User: The target is the FeoA-like domain-containing protein, associated with ferrous iron transport, from an unclassified Sulfurovum: MLLNELDENTKAVITSINAGRELKSRLYSFGLTKGKEFKVKRYSLNKNVVEIEVDRSLVGLRRGESEKIEVEIIS
The starting nanobody is: QVQLQESGGGLVQPGGSLRLSCAASGSTFSAYRFGWYRQDPGKGRELVALITTKGDAIYAGSVKGRFTISRDNAKNTVYLEMSSLKPEDTAVYYCNAYDVKRKRSYDQFWGQGTQVTVSS

Predicted structure:
Amino acid sequence: MLLNELDENTKAVITSINAGRELKSRLYSFGLTKGKEFKVKRYSLNKNVVEIEVDRSLVGLRRGESEKIEVEIIS
Amino acid sequence: QVQLQESGGGLVQPGGSLRLSCAASGSTFSAYRFGWYRQDPGKGRELVALITTKGDAIYAGSVKGRFTISRDNAKNTVYLEMSSLKPEDTAVYYCNAYDVKRKRSYDQFWGQGTQVTVSS
């Protein structure tokens, strides 16, 4: 399933990033790699941005980014 | 629905190895993502490893490089090969299955657990 399909407060793990080199490199700089666990904190009002907690940091992802990240629900 | 039976747990010395097995029955094995979770007394279950329907493996950082998850679709069995075992790996290990076609399904299926004890 895709990251942007997760409900708020869901804990999940990244299984794949289906993005081009530039976008993938940018996501890697945020620590978003295969095997990374995260928690969905909140969505923007229009649902175009999802804020996730990765380690101790908050990362905002736009739909164009979050729809390219495959995940598995942990809890 | 799917029924899960773990085996292979036991007592092992630090640095030792074990192989856990999870036999699945009662449903189509290929439709499930499988995982191994573990639980210390008084704590919640934590993820150890996942294996996707496509066979991609994902590991918790604490076990990466020491544990290997695999699936044998012909035998309807999931394995966890554990090596370089440490006292902190002591836990009850649970097999887990999740039907990937049910995007809103919260029906995760669990085995009964198998105890792994790593002690001198």
Where is the site?

Advisor: It spans the target's strand residues Val13 to Thr15, Gly35, Glu37, Glu70 and Glu72 to Ser75, plus helical Glu5 and loop residues Met1, Asp7 and Lys34. Numbering is sequential along each chain, without an antibody scheme. All structures and outcomes here are computed, not measured. The starting nanobody has no reliable pose.

User: Is the interaction likely to be reinforced by the nanobody edits p.Arg33Tyr/p.Ala57Gly/p.Tyr59Met/p.Val100Ala?

Advisor: No, likely undermined. These edits touch all three binding loops, but neither version docks convincingly, so contacts cannot explain the result. The start remains the running best.

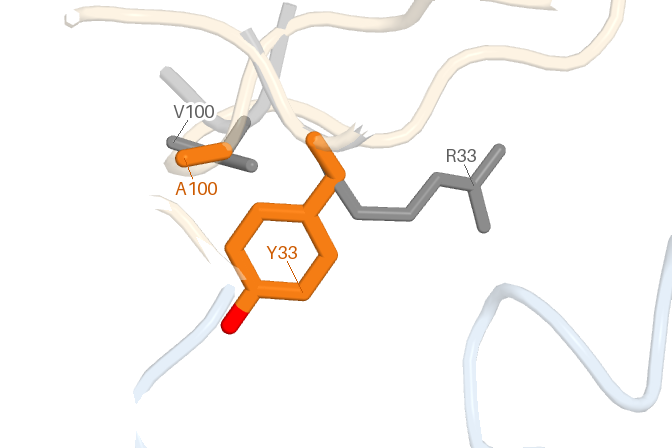
p.Arg33Tyr/p.Val100Ala, old binder overlaid on the new pose, with old side chains gray, new ones orange and no target residue (blue in close-ups) near enough to draw. In every panel, a dashed line is a polar contact in that particular model; the text goes by what most predictions agree on, which may be fewer bonds.

User: Is p.Tyr98Leu/p.Arg102Ser, in CDR3, predicted to bind more strongly?

Advisor: Yes, it appears to, and it becomes the running best. A credible pose emerges, with Leu98 against target Ile73, a natural hydrophobic pairing, and Ser102 grazing target Met1. This step cannot separate their contributions.

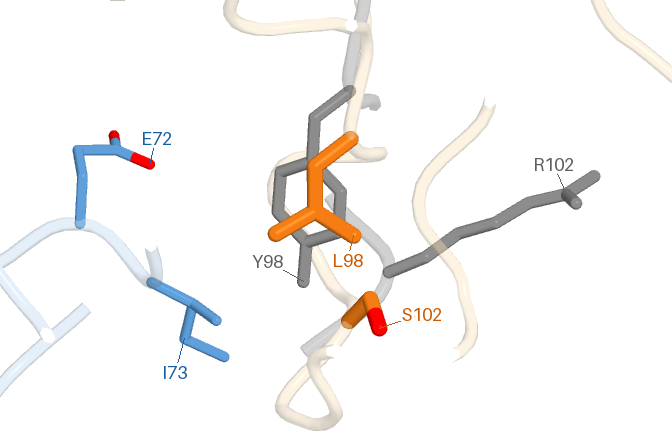
p.Tyr98Leu/p.Arg102Ser with target Glu72 and Ile73.

User: Is p.Lys103Tyr a better binder than the running best?

Advisor: No, it is predicted to be poorer. Lys103 in CDR3 lies against target Met1 and Glu5, while the tyrosine version has no dependable pose. A flexible, positive side chain probably suits that acidic neighbor better.

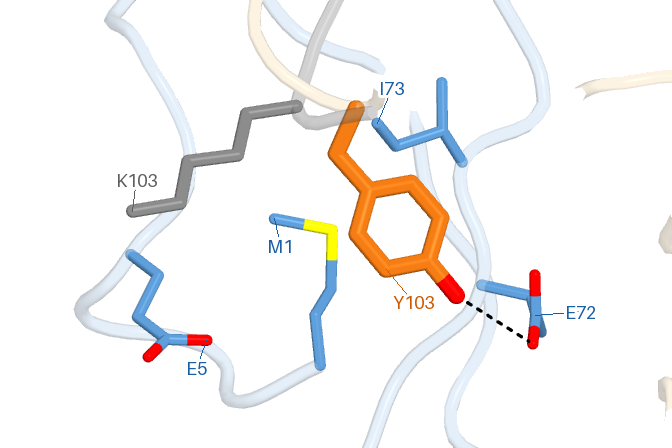
p.Lys103Tyr with target Met1, Glu5, Glu72 and Ile73.

User: Is p.Ile58Val, in CDR2, likely to reinforce the interaction?

Advisor: Yes, likely reinforced, so it is kept. Valine covers the same target patch as isoleucine: Val13, Thr15, Lys34 and Gly35. Framework Leu47 also gains contact with target Val13, so the smaller side chain may allow closer seating.

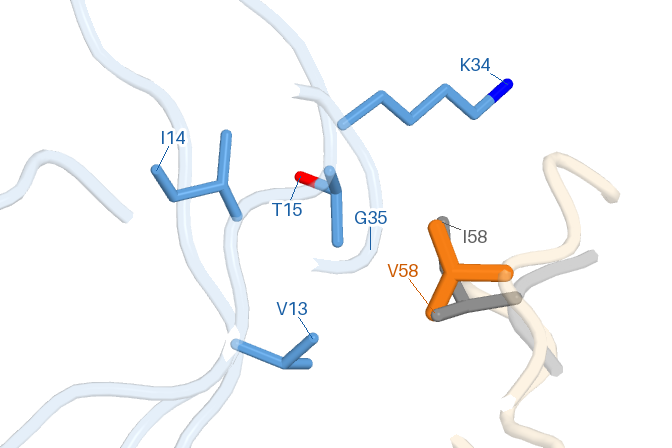
p.Ile58Val with target Val13, Thr15, Lys34 and Gly35.

User: Is p.Arg33Ala/p.Leu98Glu predicted to bind more strongly?

Advisor: No, it appears to bind much more weakly, with no settled pose. Arg33 in CDR1 packs against target Glu72, forms a salt bridge with it and hydrogen-bonds to the target's Ile73 backbone. Alanine cannot supply those bonds, and Glu98 puts charge where leucine meets Ile73. Either could be responsible.

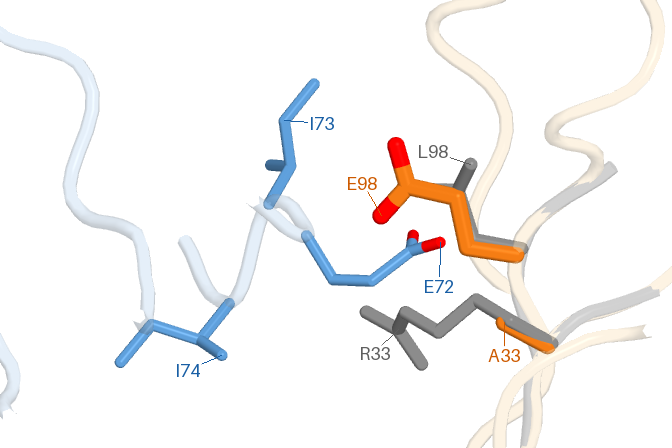
p.Arg33Ala/p.Leu98Glu overlaid on the earlier pose, with target Glu72 to Ile74.

User: Does p.Arg33Met alone make a better binder?

Advisor: No, a far poorer one in the prediction, and the pose is lost. Methionine keeps much of arginine's reach without its charge or hydrogen-bond donors, suggesting that those polar contacts are what matter.

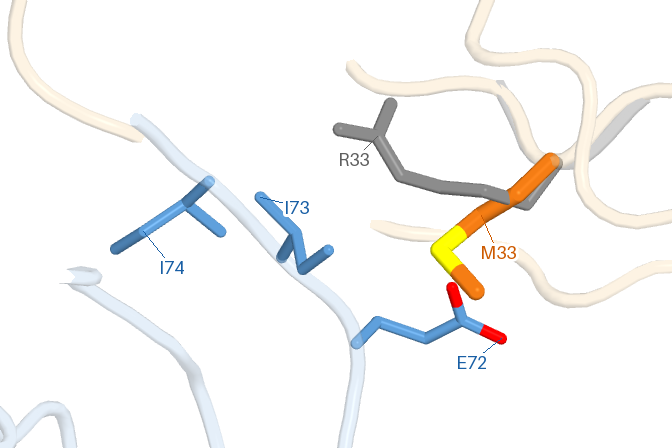
p.Arg33Met overlaid on the earlier pose, with target Glu72 to Ile74.

User: Is p.Arg33Phe/p.Arg104Val likely to reinforce the interaction?

Advisor: No, likely badly undermined, with docking now uncertain. Arg104 in CDR3 only brushes target Asp7, so I suspect the loss of Arg33's salt bridge, though the edits come together.

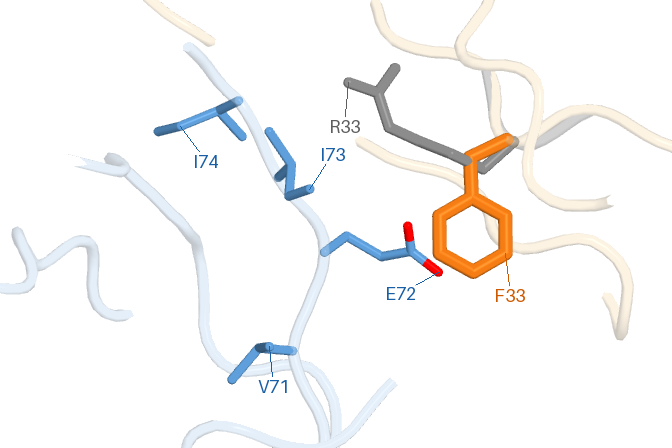
p.Arg33Phe overlaid on the earlier pose, with target Val71 to Ile74.

User: Is p.Leu50Phe/p.Tyr59Trp/p.Arg104Lys/p.Tyr106Gln predicted to bind more strongly?

Advisor: No, much more weakly, without a reliable pose. In the running best, CDR2's Leu50 rests on target Glu72, while CDR3's Tyr106 lies against target Asp7, Thr10 and Ile73 and hydrogen-bonds to the Asp7 backbone. Tyr59 and Arg104 make only glancing contacts. Crowding at 50 or losing the ring at 106 could explain it.

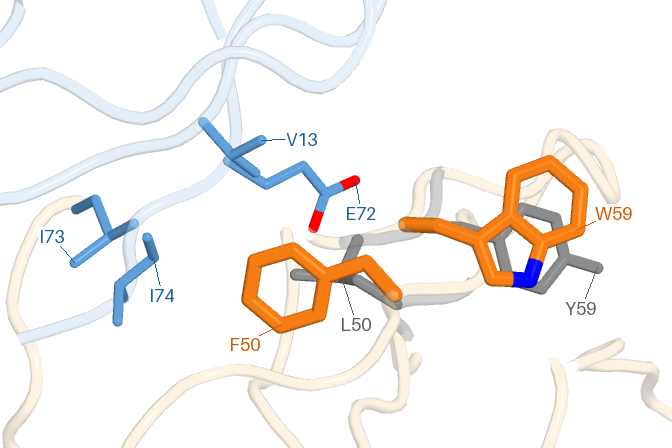
p.Leu50Phe/p.Tyr59Trp with target Val13 and Glu72 to Ile74.

User: Is p.Leu50Phe/p.Val100Tyr a better binder than the running best?

Advisor: No, it is predicted to be far poorer and has no clear placement. Leu50 packs against target Glu72, which Val100 just skims. Both replacements add bulk there, and Phe50 recurring makes it a suspect, although it is never tested alone.

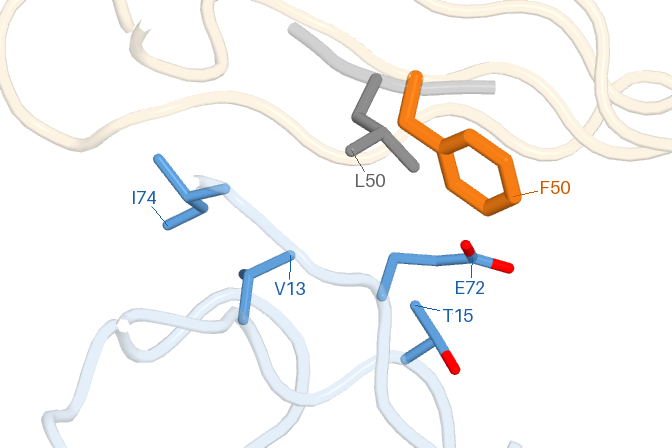
p.Leu50Phe with target Val13, Thr15, Glu72 and Ile74.

User: Is p.Lys54Tyr likely to reinforce the interaction?

Advisor: No, likely severely undermined. Lys54 in CDR2 forms a salt bridge with target Glu70. Neutral tyrosine cannot, and the pose becomes unreliable, suggesting that this charge pair helps orient the nanobody.

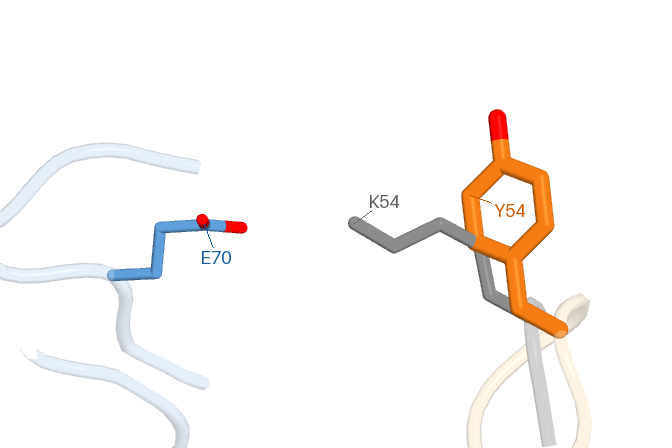
p.Lys54Tyr with target Glu70.

User: Is p.Arg33Ser/p.Leu50Met/p.Tyr59Phe/p.Tyr106Ala predicted to bind more strongly?

Advisor: No, far more weakly, with no stable placement. Serine cannot replace Arg33's salt bridge to target Glu72, and alanine lacks Tyr106's reach around target Asp7. Those losses may mask any effect of the milder edits at 50 and 59.

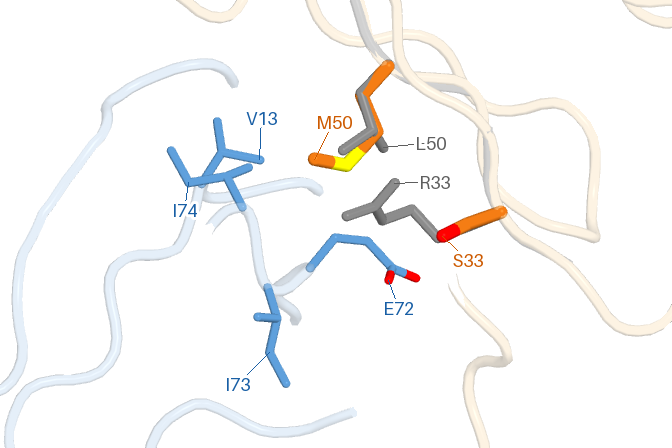
p.Arg33Ser/p.Leu50Met overlaid on the earlier pose, with target Val13 and Glu72 to Ile74.

User: Does p.Arg33Ser/p.Leu50Arg/p.Leu98Val/p.Arg104Tyr make a better binder?

Advisor: No, the prediction is much poorer, with no trustworthy pose. An arginine at 50, beside target Glu72, does not rescue this combination. Valine also shortens the side chain facing target Ile73, and Arg104's light contact goes, so the blame cannot be assigned.

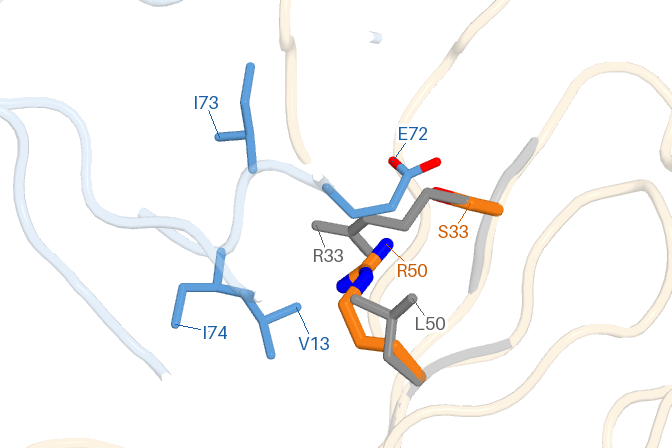
p.Arg33Ser/p.Leu50Arg overlaid on the earlier pose, with target Val13 and Glu72 to Ile74.

User: Is p.Val58Tyr/p.Leu98Tyr/p.Lys103Arg/p.Tyr106Arg likely to reinforce the interaction?

Advisor: No, likely greatly undermined, leaving the docking unresolved. Lys103 has no steady contact in the running best, but the other positions do. Tyrosines may crowd the target's Val13 patch and Ile73, while Arg106 gives up aromatic packing.

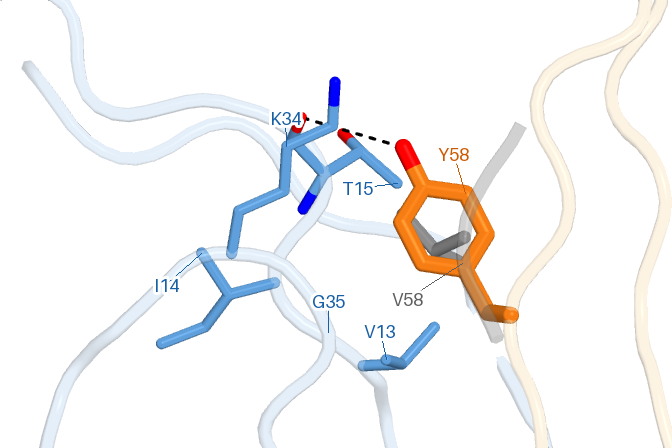
p.Val58Tyr with target Val13, Thr15, Lys34 and Gly35.

User: Is p.Leu98Tyr alone predicted to bind more strongly?

Advisor: No, it appears to bind more weakly. Both side chains contact target Ile73, so leucine's advantage is presumably shape. This reversal suggests that Leu98 contributes to the earlier gain.

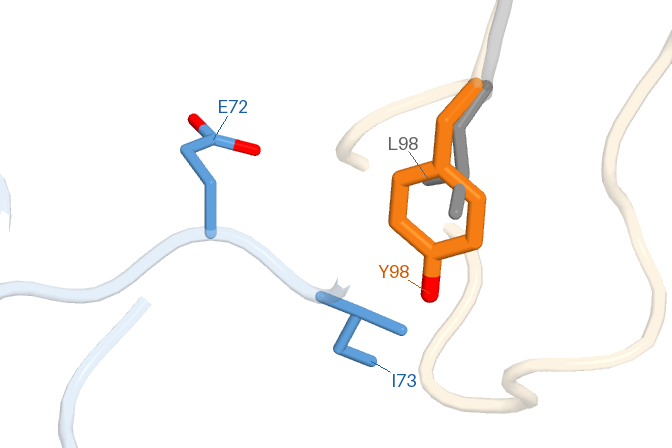
p.Leu98Tyr with target Glu72 and Ile73.

User: Is p.Gln108Met, in CDR3, a better binder than the running best?

Advisor: Yes, it is predicted to be better and takes over. Glutamine only skims target Ile73, Ile74 and Ser75, whereas methionine packs against both isoleucines, plausibly because it is more hydrophobic. Elsewhere, Lys103 gains a salt bridge with target Glu5, and Leu47 loses contact with target Val13.

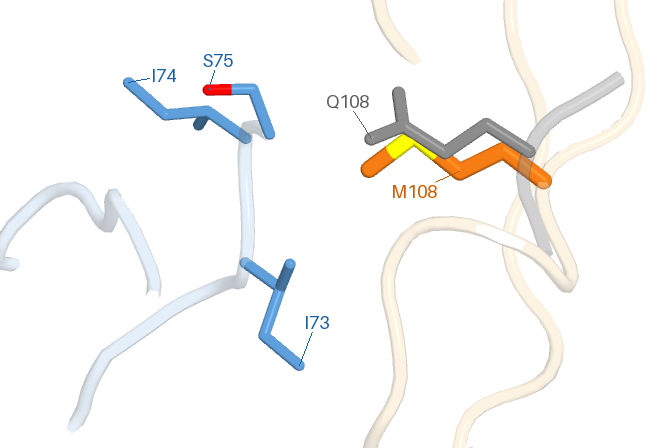
p.Gln108Met with target Ile73, Ile74 and Ser75.

User: Is p.Lys103Arg likely to reinforce the interaction?

Advisor: No, likely left as is, so it is not kept. Arginine preserves the contact with target Met1 and the salt bridge to target Glu5, adding packing against the latter, and Leu47 regains target Val13. Either positive side chain seems to serve.

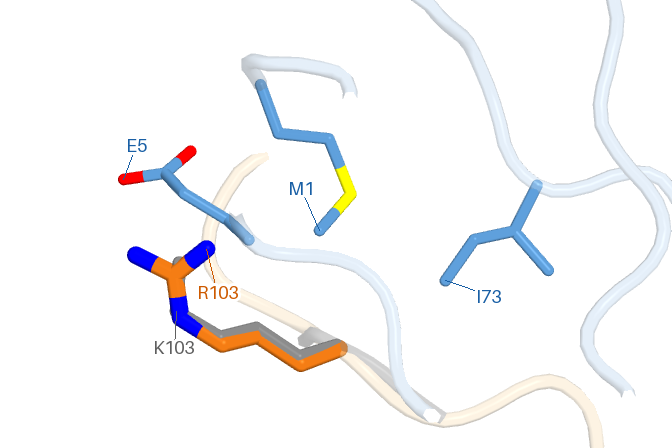
p.Lys103Arg with target Met1, Glu5 and Ile73.

User: Is p.Thr53Ser/p.Val100Ser/p.Lys103Arg/p.Ser105Pro predicted to bind more strongly?

Advisor: Yes, it appears to, and all four edits are kept. In CDR3, Pro105 retains serine's contact with target Ser75, adds target Ile73 and may stiffen the loop. Ser100 newly grazes target Met1, while position 53 in CDR2 still has no steady contact. Position 103 trades its salt bridge for light touches on target Met1, Glu5, Asp7 and Ile73. Proline is a plausible contributor, but nothing isolates it.

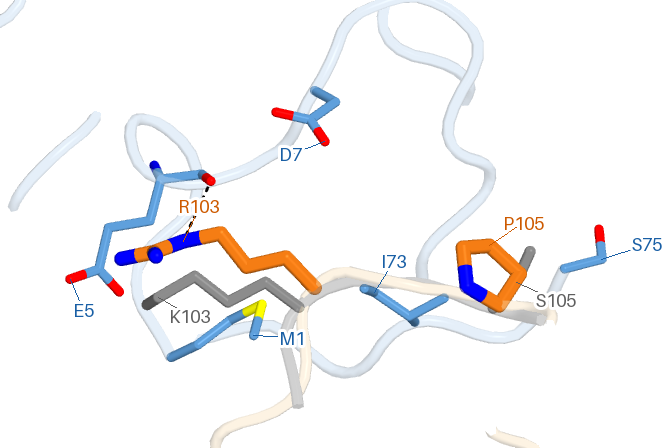
p.Lys103Arg/p.Ser105Pro with target Met1, Glu5, Asp7, Ile73 and Ser75.

User: Which design comes out best overall?

Advisor: That last one, with a confident pose and far better predicted binding than the start. It carries p.Thr53Ser/p.Ile58Val/p.Tyr98Leu/p.Val100Ser/p.Arg102Ser/p.Lys103Arg/p.Ser105Pro/p.Gln108Met.
Its sequence is: QVQLQESGGGLVQPGGSLRLSCAASGSTFSAYRFGWYRQDPGKGRELVALITSKGDAVYAGSVKGRFTISRDNAKNTVYLEMSSLKPEDTAVYYCNALDSKSRRPYDMFWGQGTQVTVSS

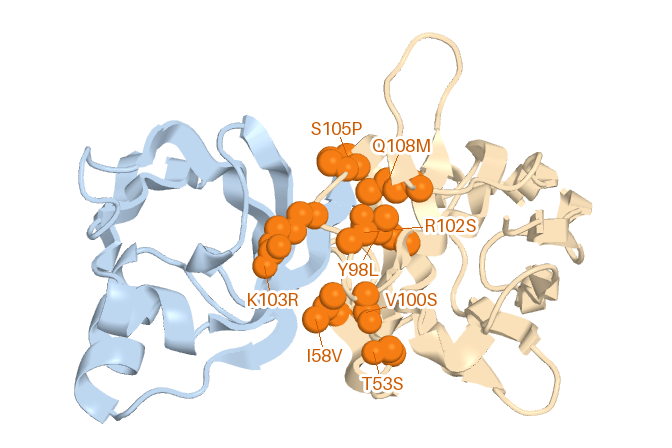
The final complex, target pale blue and binder pale orange, with side chains that differ from the start as orange spheres.

User: What does this target want from a binder?

Advisor: The predictions favor a grip on the target's Glu72 to Ser75 strand. Binder Arg33 supplies the salt bridge and backbone hydrogen bond, with Leu50 and Thr52 also against Glu72. Nonpolar Leu98, Pro105 and Met108 cover target Ile73, while Met108 and framework Tyr37 meet target Ile74, the tyrosine hydrogen-bonding to its backbone. Compact Val58 and Leu47 cover the target's Val13 patch.

They also favor keeping binder positions 54 and 103 positive, although neither salt bridge is a firm feature of the final interface. They disfavor replacing Arg33 or putting tyrosine at 54, 98 or 103. Bulky rings at 50 or 58 and replacing Tyr106 also look risky, but that evidence comes only from combined edits.